# Reshaping an antibody against a TonB C-terminal domain

The target was a TonB C-terminal domain-containing protein from Solidesulfovibrio: MGVYDAEVVDIPPKIVSRELPQYPPNARRLHLEGTVLVSMVIDIQGKPRHCTIRKAVPEGVFEESALAAANSYRFVPGKVGGQDVATLVVVPFHFTMTN

The starting binder was an antibody Fv: VH: QVQLQESGPGLVKPSETLSLTCTVSGYSITYFGEWNWIRQPFGKGLEWMGYIDYDGNTNFNPSLKNRVTISRDTSKNQFSLKLSSVTAADTAVYYCARSTFYIGMDYWGQGTTVTVSS VL: DIQMTQSPSSLSASVGDRVTITCRASQDVFLLLNWYQQKPGKAPKLLIYYAEILLSGVPSRFSGSGSGTDYTFTISSLQPEDIATYFCQQSYNGTSTFGGGTKLEIK

Backbone model:
Amino acid sequence: MGVYDAEVVDIPPKIVSRELPQYPPNARRLHLEGTVLVSMVIDIQGKPRHCTIRKAVPEGVFEESALAAANSYRFVPGKVGGQDVATLVVVPFHFTMTN
Amino acid sequence: QVQLQESGPGLVKPSETLSLTCTVSGYSITYFGEWNWIRQPFGKGLEWMGYIDYDGNTNFNPSLKNRVTISRDTSKNQFSLKLSSVTAADTAVYYCARSTFYIGMDYWGQGTTVTVSS
Amino acid sequence: DIQMTQSPSSLSASVGDRVTITCRASQDVFLLLNWYQQKPGKAPKLLIYYAEILLSGVPSRFSGSGSGTDYTFTISSLQPEDIATYFCQQSYNGTSTFGGGTKLEIK
């Protein structure tokens, strides 16, 4: 088993740096808001891998922007027994007009 | 394994300050996460009171923010609650709990009962 | 302040029944909605986070769904050990609000 779920690691991954998602121009123009949940594996170098859409509300609007932002994230890796481990996490990306 | 344990006086007089401490073992309170206080009056629902996070930042329930202080002692791996000017309405079971950005409140203390009585 | 309206406040059902509990938020909580089980004399136990993700070890008969302001918790086939009070919790925007709870009993 090479990947641990976030709820079972001793120390979950910590976000170190990220870029905010780009608001899609069409969505901004239409005043659409939403949330995308992105599933990703944080490897032992703290880099997100296998970023996939777990859920998007609404569908078909924010996914590309959320995946691009997700790939920009960097972490301190999760730990089990003091050792860095690959950790599966779900990260929300919110798209609101107040940003 | 992360464990949380509440401690403090079980009886507090009206108008005084309620003071509780949560001792955390198996996880540093300076690691990523939020360290919460939640209370539950007998037979009633849960009320979130506030947290102190891994960087020492706090956030409080707006309905309580004038009376609540949450602090920490990182050398003892503890965080603490103070609630000022208590009344009988503050009688409840008090819980401490960890939450993280990824997961809700996944580890809770056993709870400690505090009674406010003259 | 985000208010959570949970219904019903109490519920009586038979073993094997499908049980549904709802929470309505006063504003969009953007899927940041959790479900907890609390047995008498015990601390709450997290079952579901992000509206629909089961914690490891939680039986598959439990599920969550919803979006926006309306969220649903379901037990597909009620078991005797599911007697408890259930709470929803929103965690959007740095604050947290619990629903009023649903006391579930077996008749």

Residues are numbered sequentially along each chain, without an antibody numbering scheme. Binder residues are labelled heavy or light.

The heavy chain met the target around Ile11, Pro12, Pro13 and Lys14, with CDR-H3 reaching strand residues Val89, Val91 and Pro92. The light chain covered a largely hydrophobic patch around target Leu37, Val90 and Pro92, bordered by Arg54 and Lys55, and also touched target Glu7.

All structures and binding outcomes here were computed, not measured. Each step was compared with the baseline, the best design up to that point.

## Step 1: light Arg30 and Lys55

Arginine in place of light Phe30, with lysine in place of light Leu55, gave a far poorer predicted binder. Phe30 had rested against target Thr35 and Thr96, while Leu55 only grazed target Glu7. The variant could not be placed reliably, so its new contacts were unknown. Trading a flat ring for a flexible, charged chain may have cost packing.

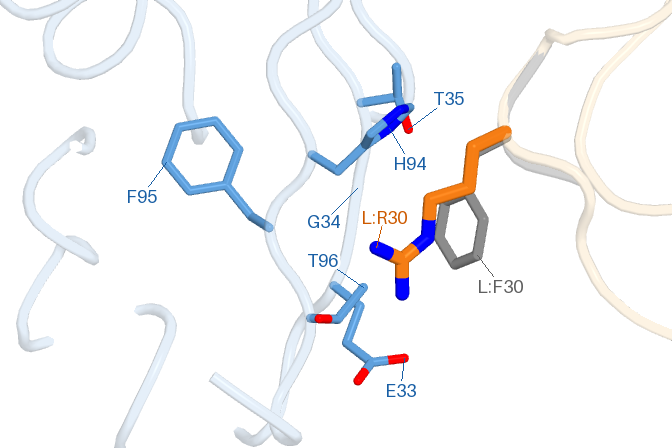
Light Arg30 overlaid on the baseline pose near target Thr35 and Thr96, with the old side chain gray, the new one orange and target residues blue. The close-ups each come from a single predicted structure, whose polar contacts are dashed; the discussion ignores those that don't recur across predictions.

## Step 2: light Arg53 and Ile54

With arginine in place of light Ile53 and isoleucine in place of light Leu54, the design came out far behind in the prediction. Ile53 had touched target Arg54 and Val90; Leu54 was peripheral. No dependable complex emerged, but a positive charge beside target Arg54 would plausibly be unwelcome.

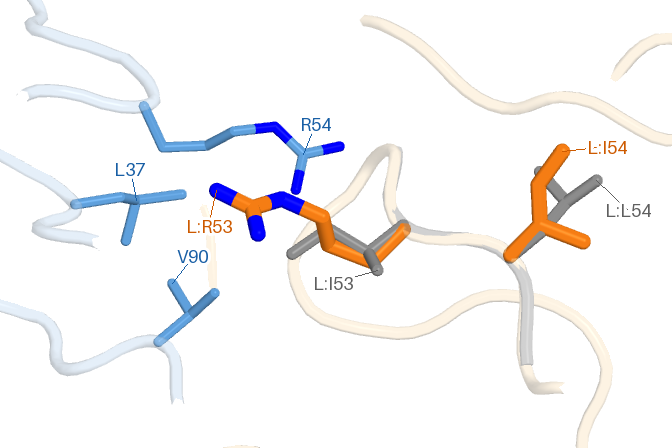
Light Arg53 and Ile54 overlaid on the baseline pose, with target Leu37, Arg54 and Val90.

## Step 3: heavy Ile54 and Asn98

The predicted effect of isoleucine in place of heavy Tyr54 and asparagine in place of heavy Arg98 was strongly negative. Tyr54 had lain against target Lys14, and Arg98 brushed target Pro12. Aromatic rings suit lysine's long, charged chain, which may have mattered, although the variant's position was too uncertain to tell.

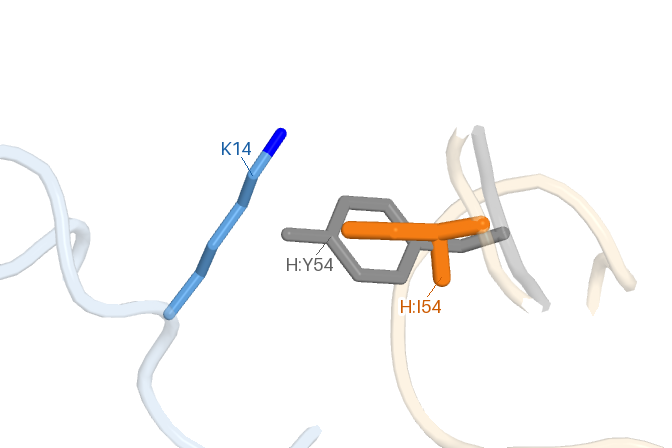
Heavy Ile54 overlaid on the baseline pose beside target Lys14.

## Step 4: heavy His31 and light Trp50

Histidine in place of heavy Tyr31, plus tryptophan in place of light Tyr50, was expected to make a much weaker binder. Tyr31 had covered target Ile11. Tyr50 had nestled against target Leu37, Val90 and Pro92, hydrogen-bonding to the Val90 backbone. Tryptophan is bulkier and lacks that hydroxyl, a possible reason why no convincing complex formed.

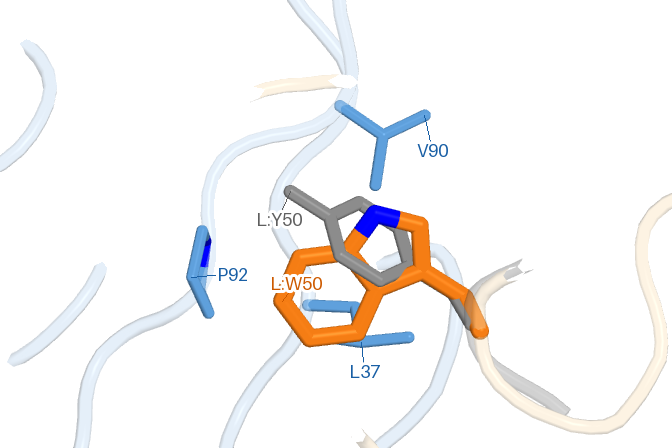
Light Trp50 in place of Tyr50, with target Leu37, Val90 and Pro92.

## Step 5: heavy Trp31 and light Phe55

Tryptophan in place of heavy Tyr31 and phenylalanine in place of light Leu55 left the design far behind in the prediction. Both enlarged a side chain, next to target Ile11 and Glu7 respectively. Crowding was conceivable, but with no reliable pose, the contacts offered no explanation.

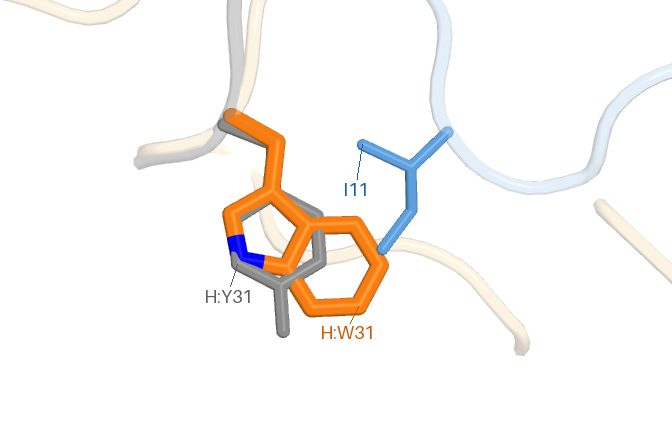
Heavy Trp31 overlaid on the baseline pose beside target Ile11.

## Step 6: heavy Trp102 and light Gln30

Pairing tryptophan in place of heavy Tyr102 with glutamine in place of light Phe30 produced a much poorer predicted binder. Tyr102 had sat among target Pro12, Pro13, Val89 and Val91, hydrogen-bonding to the Pro13 backbone. The new arrangement was unresolved; either disturbing that fit or losing the Phe30 ring could have been responsible.

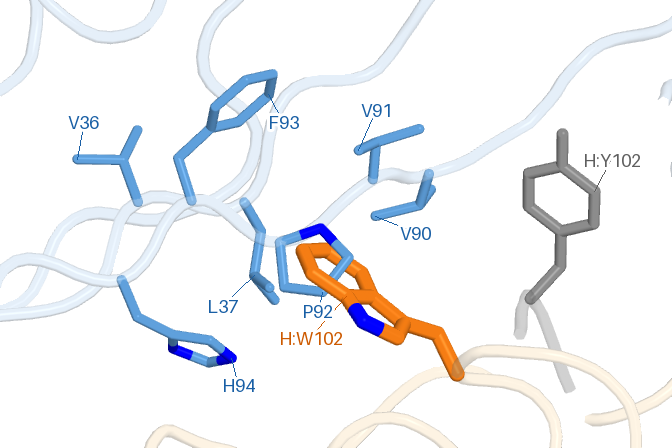
Heavy Trp102 overlaid on the baseline pose, with target Val90, Val91 and Pro92.

## Step 7: heavy Lys31 and light Phe32

For lysine in place of heavy Tyr31 and phenylalanine in place of light Leu32, the predicted effect was sharply negative. Leu32 had fitted against target Pro92 and His94. The model settled on no clear complex. Phenylalanine may have been too large there, and lysine was a doubtful partner for hydrophobic target Ile11.

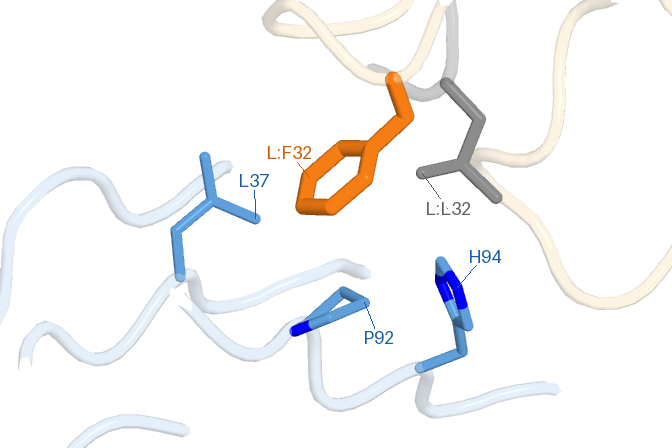
Light Phe32 in place of Leu32, with target Leu37, Pro92 and His94.

## Step 8: heavy Val98 and light Trp30

Valine in place of heavy Arg98, with tryptophan in place of light Phe30, came out behind in the prediction. Val98 made no lasting target contact. Trp30 kept target Thr35 but exchanged Thr96 for Glu33 and Gly34.

Elsewhere, heavy Phe101 left target Pro92 for Phe75 and Val89, heavy Tyr102 traded target Pro12 for Pro92, and heavy Tyr54 lost target Lys14. The interface had apparently shifted, so the new contacts came at the expense of old ones.

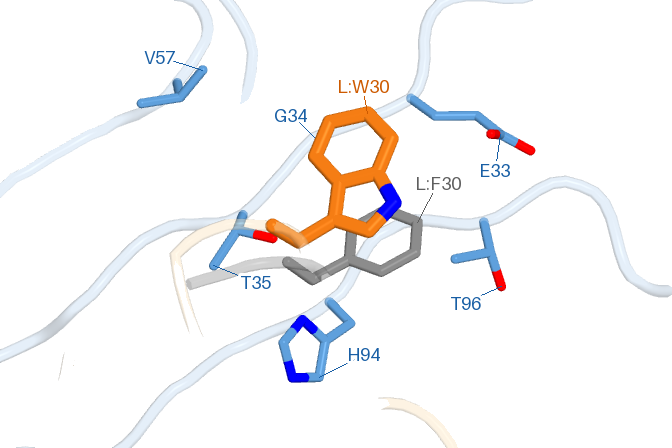
Light Trp30 in place of Phe30, with target Glu33, Gly34, Thr35 and Thr96.

## Step 9: heavy Leu27 and light Ile54

A far weaker binder was expected with leucine in place of heavy Tyr27 and isoleucine in place of light Leu54. Tyr27 had spanned target Ile11 and Pro12, whereas Leu54 scarcely reached target Glu7. Rings stack well on proline, and leucine may not have supplied that surface, though the variant's placement remained uncertain.

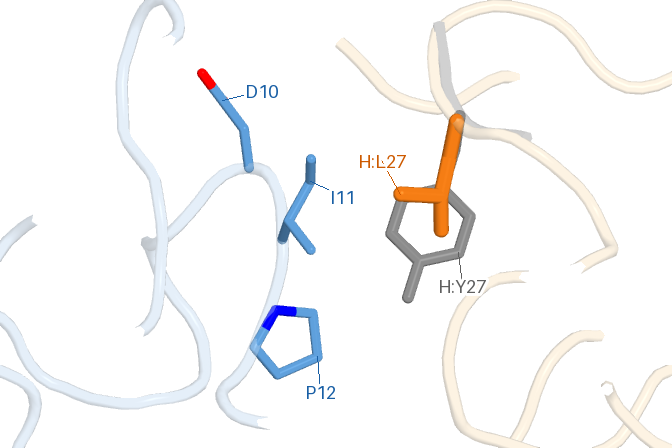
Heavy Leu27 overlaid on the baseline pose near target Asp10, Ile11 and Pro12.

## Step 10: heavy Tyr32 and light Gly93

Tyrosine in place of heavy Phe32, together with glycine in place of light Asn93, gave a better predicted binder. Tyr32 stayed against target Lys14, retaining the ring while adding a hydroxyl. Neither residue at light 93 held a target contact. Light Leu31 gained target Val57, and light Glu52 added packing against target Lys55.

These distant gains did not reveal which replacement helped. Both were carried into the new baseline.

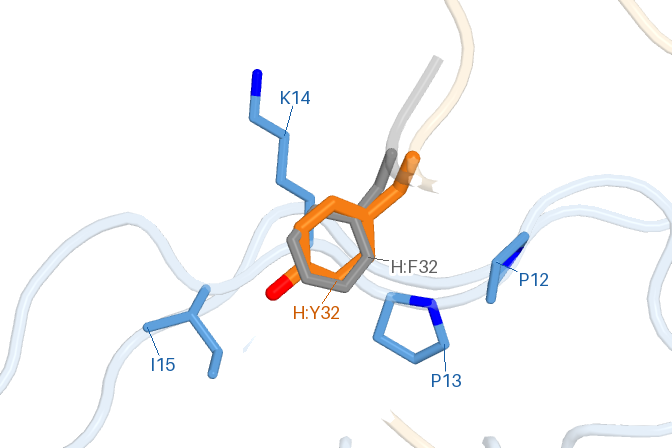
Heavy Tyr32 in place of Phe32, with target Pro13, Lys14 and Ile15.

## Step 11: heavy Ser27 and light Glu53

With serine in place of heavy Tyr27 and glutamate in place of light Ile53, the predicted effect was heavily negative. In this baseline, Tyr27 touched target Asp10 and Pro12. Glutamate might have complemented target Arg54, yet no trustworthy complex appeared. As with arginine earlier, a charge may have suited neighbouring target Val90 poorly, while serine removed most of Tyr27's surface.

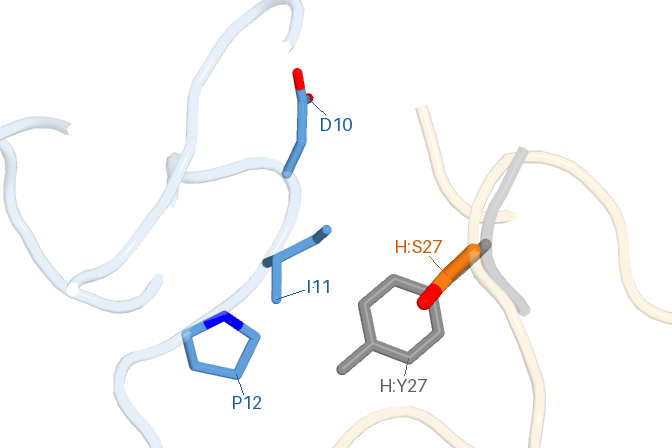
Heavy Ser27 overlaid on the baseline pose near target Asp10, Ile11 and Pro12.

## Step 12: light Ile50 and Ile55

Isoleucine in place of both light Tyr50 and light Leu55 made a far poorer predicted binder. Ile50 kept target Leu37 and Val90 but lost Pro92, while Ile55 still touched target Glu7. Heavy Tyr102 also lost its packing on target Pro12 and Pro13, and light Leu31 lost target Lys55. Given the earlier tryptophan variant, tyrosine's particular shape may have helped seat both chains.

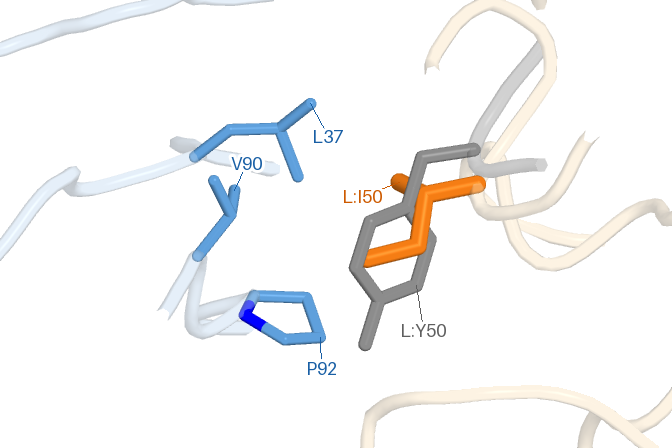
Light Ile50 in place of Tyr50, with target Leu37, Val90 and Pro92.

## Step 13: heavy Ser102 and light Ile92

Serine in place of heavy Tyr102 and isoleucine in place of light Tyr92 fell far behind in the prediction, without a credible pose. Tyr92 had only skimmed target Thr96, making Tyr102 the likelier cause. Serine could hardly fill its space among the target's prolines and valines or reach the Pro13 backbone in the same way.

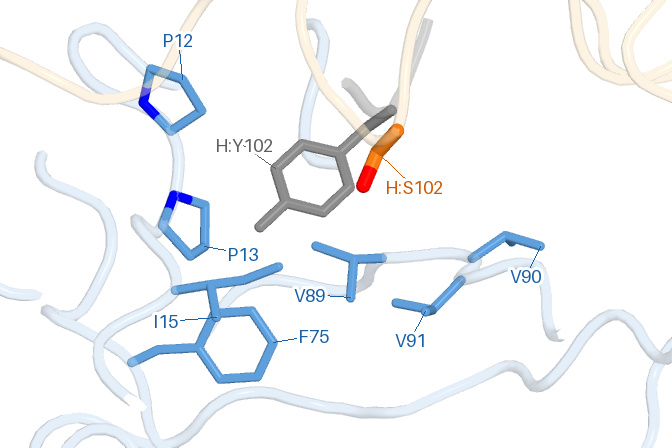
Heavy Ser102 in place of Tyr102, with target Pro12, Pro13, Val89 and Val91.

## Step 14: light Lys55 and His56

Lysine in place of light Leu55, with histidine in place of light Ser56, was expected to give a stronger binder. Lys55 lay against target Glu7 as leucine had, and His56 preserved the backbone hydrogen bond to it. Heavy Ile103 lost target Ala6.

The contacts alone did not explain the gain. Positive charge near Glu7 may have helped, though no salt bridge was seen. Both replacements joined the baseline. Lys55 had also appeared in step 1, which cast suspicion on its partner there, Arg30.

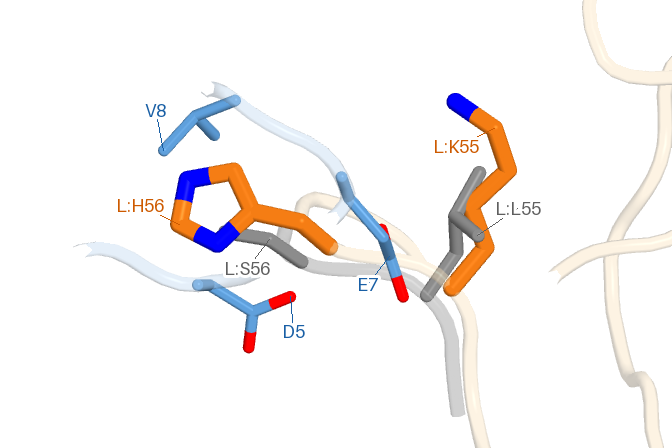
Light Lys55 and His56 in place of Leu55 and Ser56, with target Asp5, Glu7 and Val8.

## Step 15: heavy Lys31 and light Val30

The design with lysine in place of heavy Tyr31 and valine in place of light Phe30 was a much poorer predicted binder, with no settled pose. Phe30 by then touched target His94 as well as Thr35 and Thr96. Valine probably could not span them, and Tyr31's ring over target Ile11 was removed too.

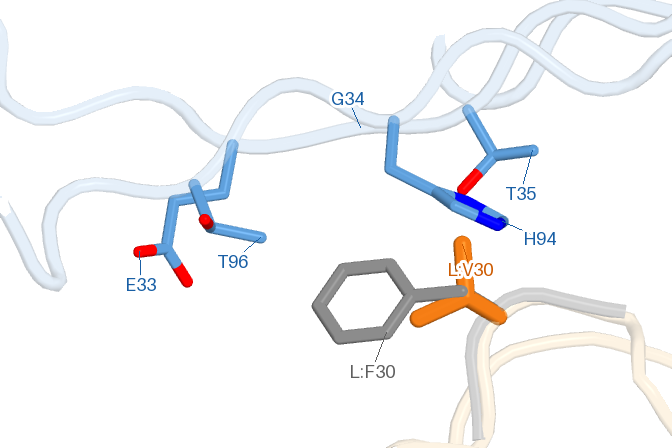
Light Val30 overlaid on the baseline pose near target Thr35, His94 and Thr96.

## Step 16: light Arg30 and Ser56

Arginine in place of light Phe30 and serine in place of light His56 had a strongly negative predicted effect, leaving the complex undefined. Serine had already supported the backbone bond to target Glu7 in earlier baselines, so losing Phe30's packing seemed the likelier problem.

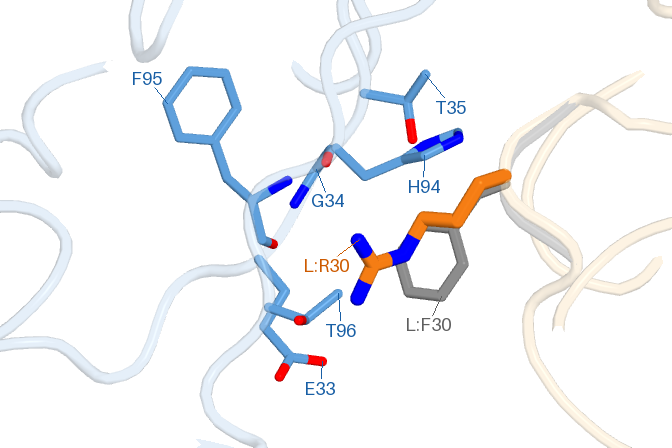
Light Arg30 overlaid on the baseline pose beside target Thr35, His94 and Thr96.

## Step 17: heavy Asp34 and light Arg30

Aspartate in place of heavy Glu34, with arginine in place of light Phe30, came out far behind in the prediction. Again no reliable pose emerged. Glu34 had no steady target contact, so suspicion fell on Arg30, although an indirect effect on the heavy loop remained possible.

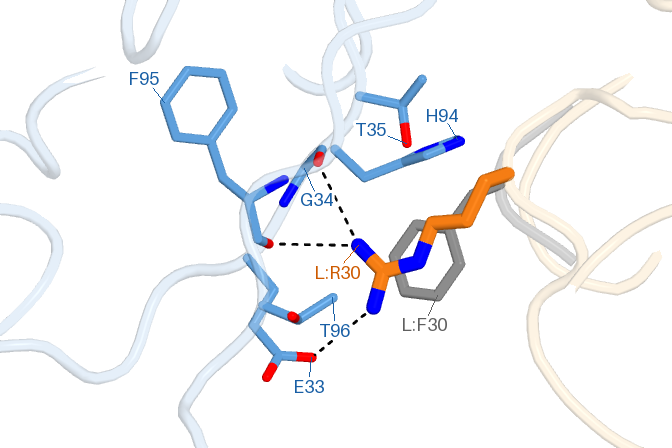
Light Arg30 in place of Phe30, with target Glu33, Thr35, His94 and Thr96.

## The resulting design

The best design came from step 14, carrying heavy Tyr32 and light Gly93, Lys55 and His56. It was a far better predicted binder than the start, with a confidently modelled interface.

Its sequence was: VH: QVQLQESGPGLVKPSETLSLTCTVSGYSITYYGEWNWIRQPFGKGLEWMGYIDYDGNTNFNPSLKNRVTISRDTSKNQFSLKLSSVTAADTAVYYCARSTFYIGMDYWGQGTTVTVSS VL: DIQMTQSPSSLSASVGDRVTITCRASQDVFLLLNWYQQKPGKAPKLLIYYAEILKHGVPSRFSGSGSGTDYTFTISSLQPEDIATYFCQQSYGGTSTFGGGTKLEIK

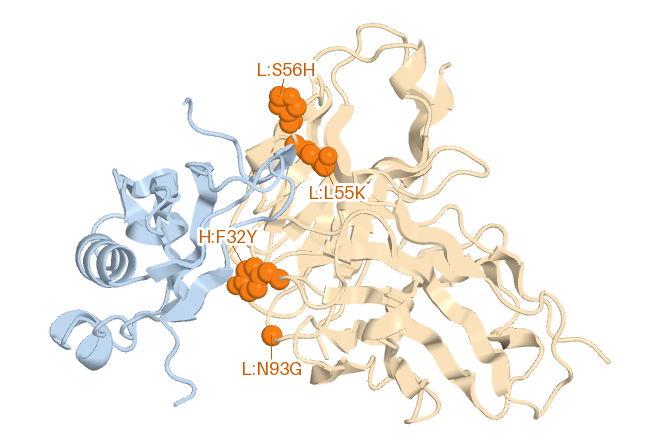
The whole final complex, with the target pale blue, the binder pale orange and side chains differing from the start as orange spheres.

## What this target wants

Because replacements came in pairs, preferences at single positions remained inferences. On the heavy chain, the predictions favored aromatic side chains along target Ile11 to Lys14: tyrosines at 27, 31, 32 and 54, and Tyr102 with its hydrogen bond to the Pro13 backbone. Heavy Phe101, never varied, covered target Ile15, Val91 and Pro92.

On the light chain, they favored closely fitted side chains on the target's strands: Phe30 at Thr35 and His94, Leu32 at Pro92, Tyr50 across Leu37, Val90 and Pro92, and Ile53 at Val90. Charge suited the edges, where light Glu52 formed a salt bridge with target Lys55, and light Lys55 and His56 joined light Tyr49 around target Glu7.

The predictions argued against shrinking the contact rings, enlarging them to tryptophan, or putting charge at heavy 31, light 30 or light 53. They favored keeping that packing intact and making modest changes around it.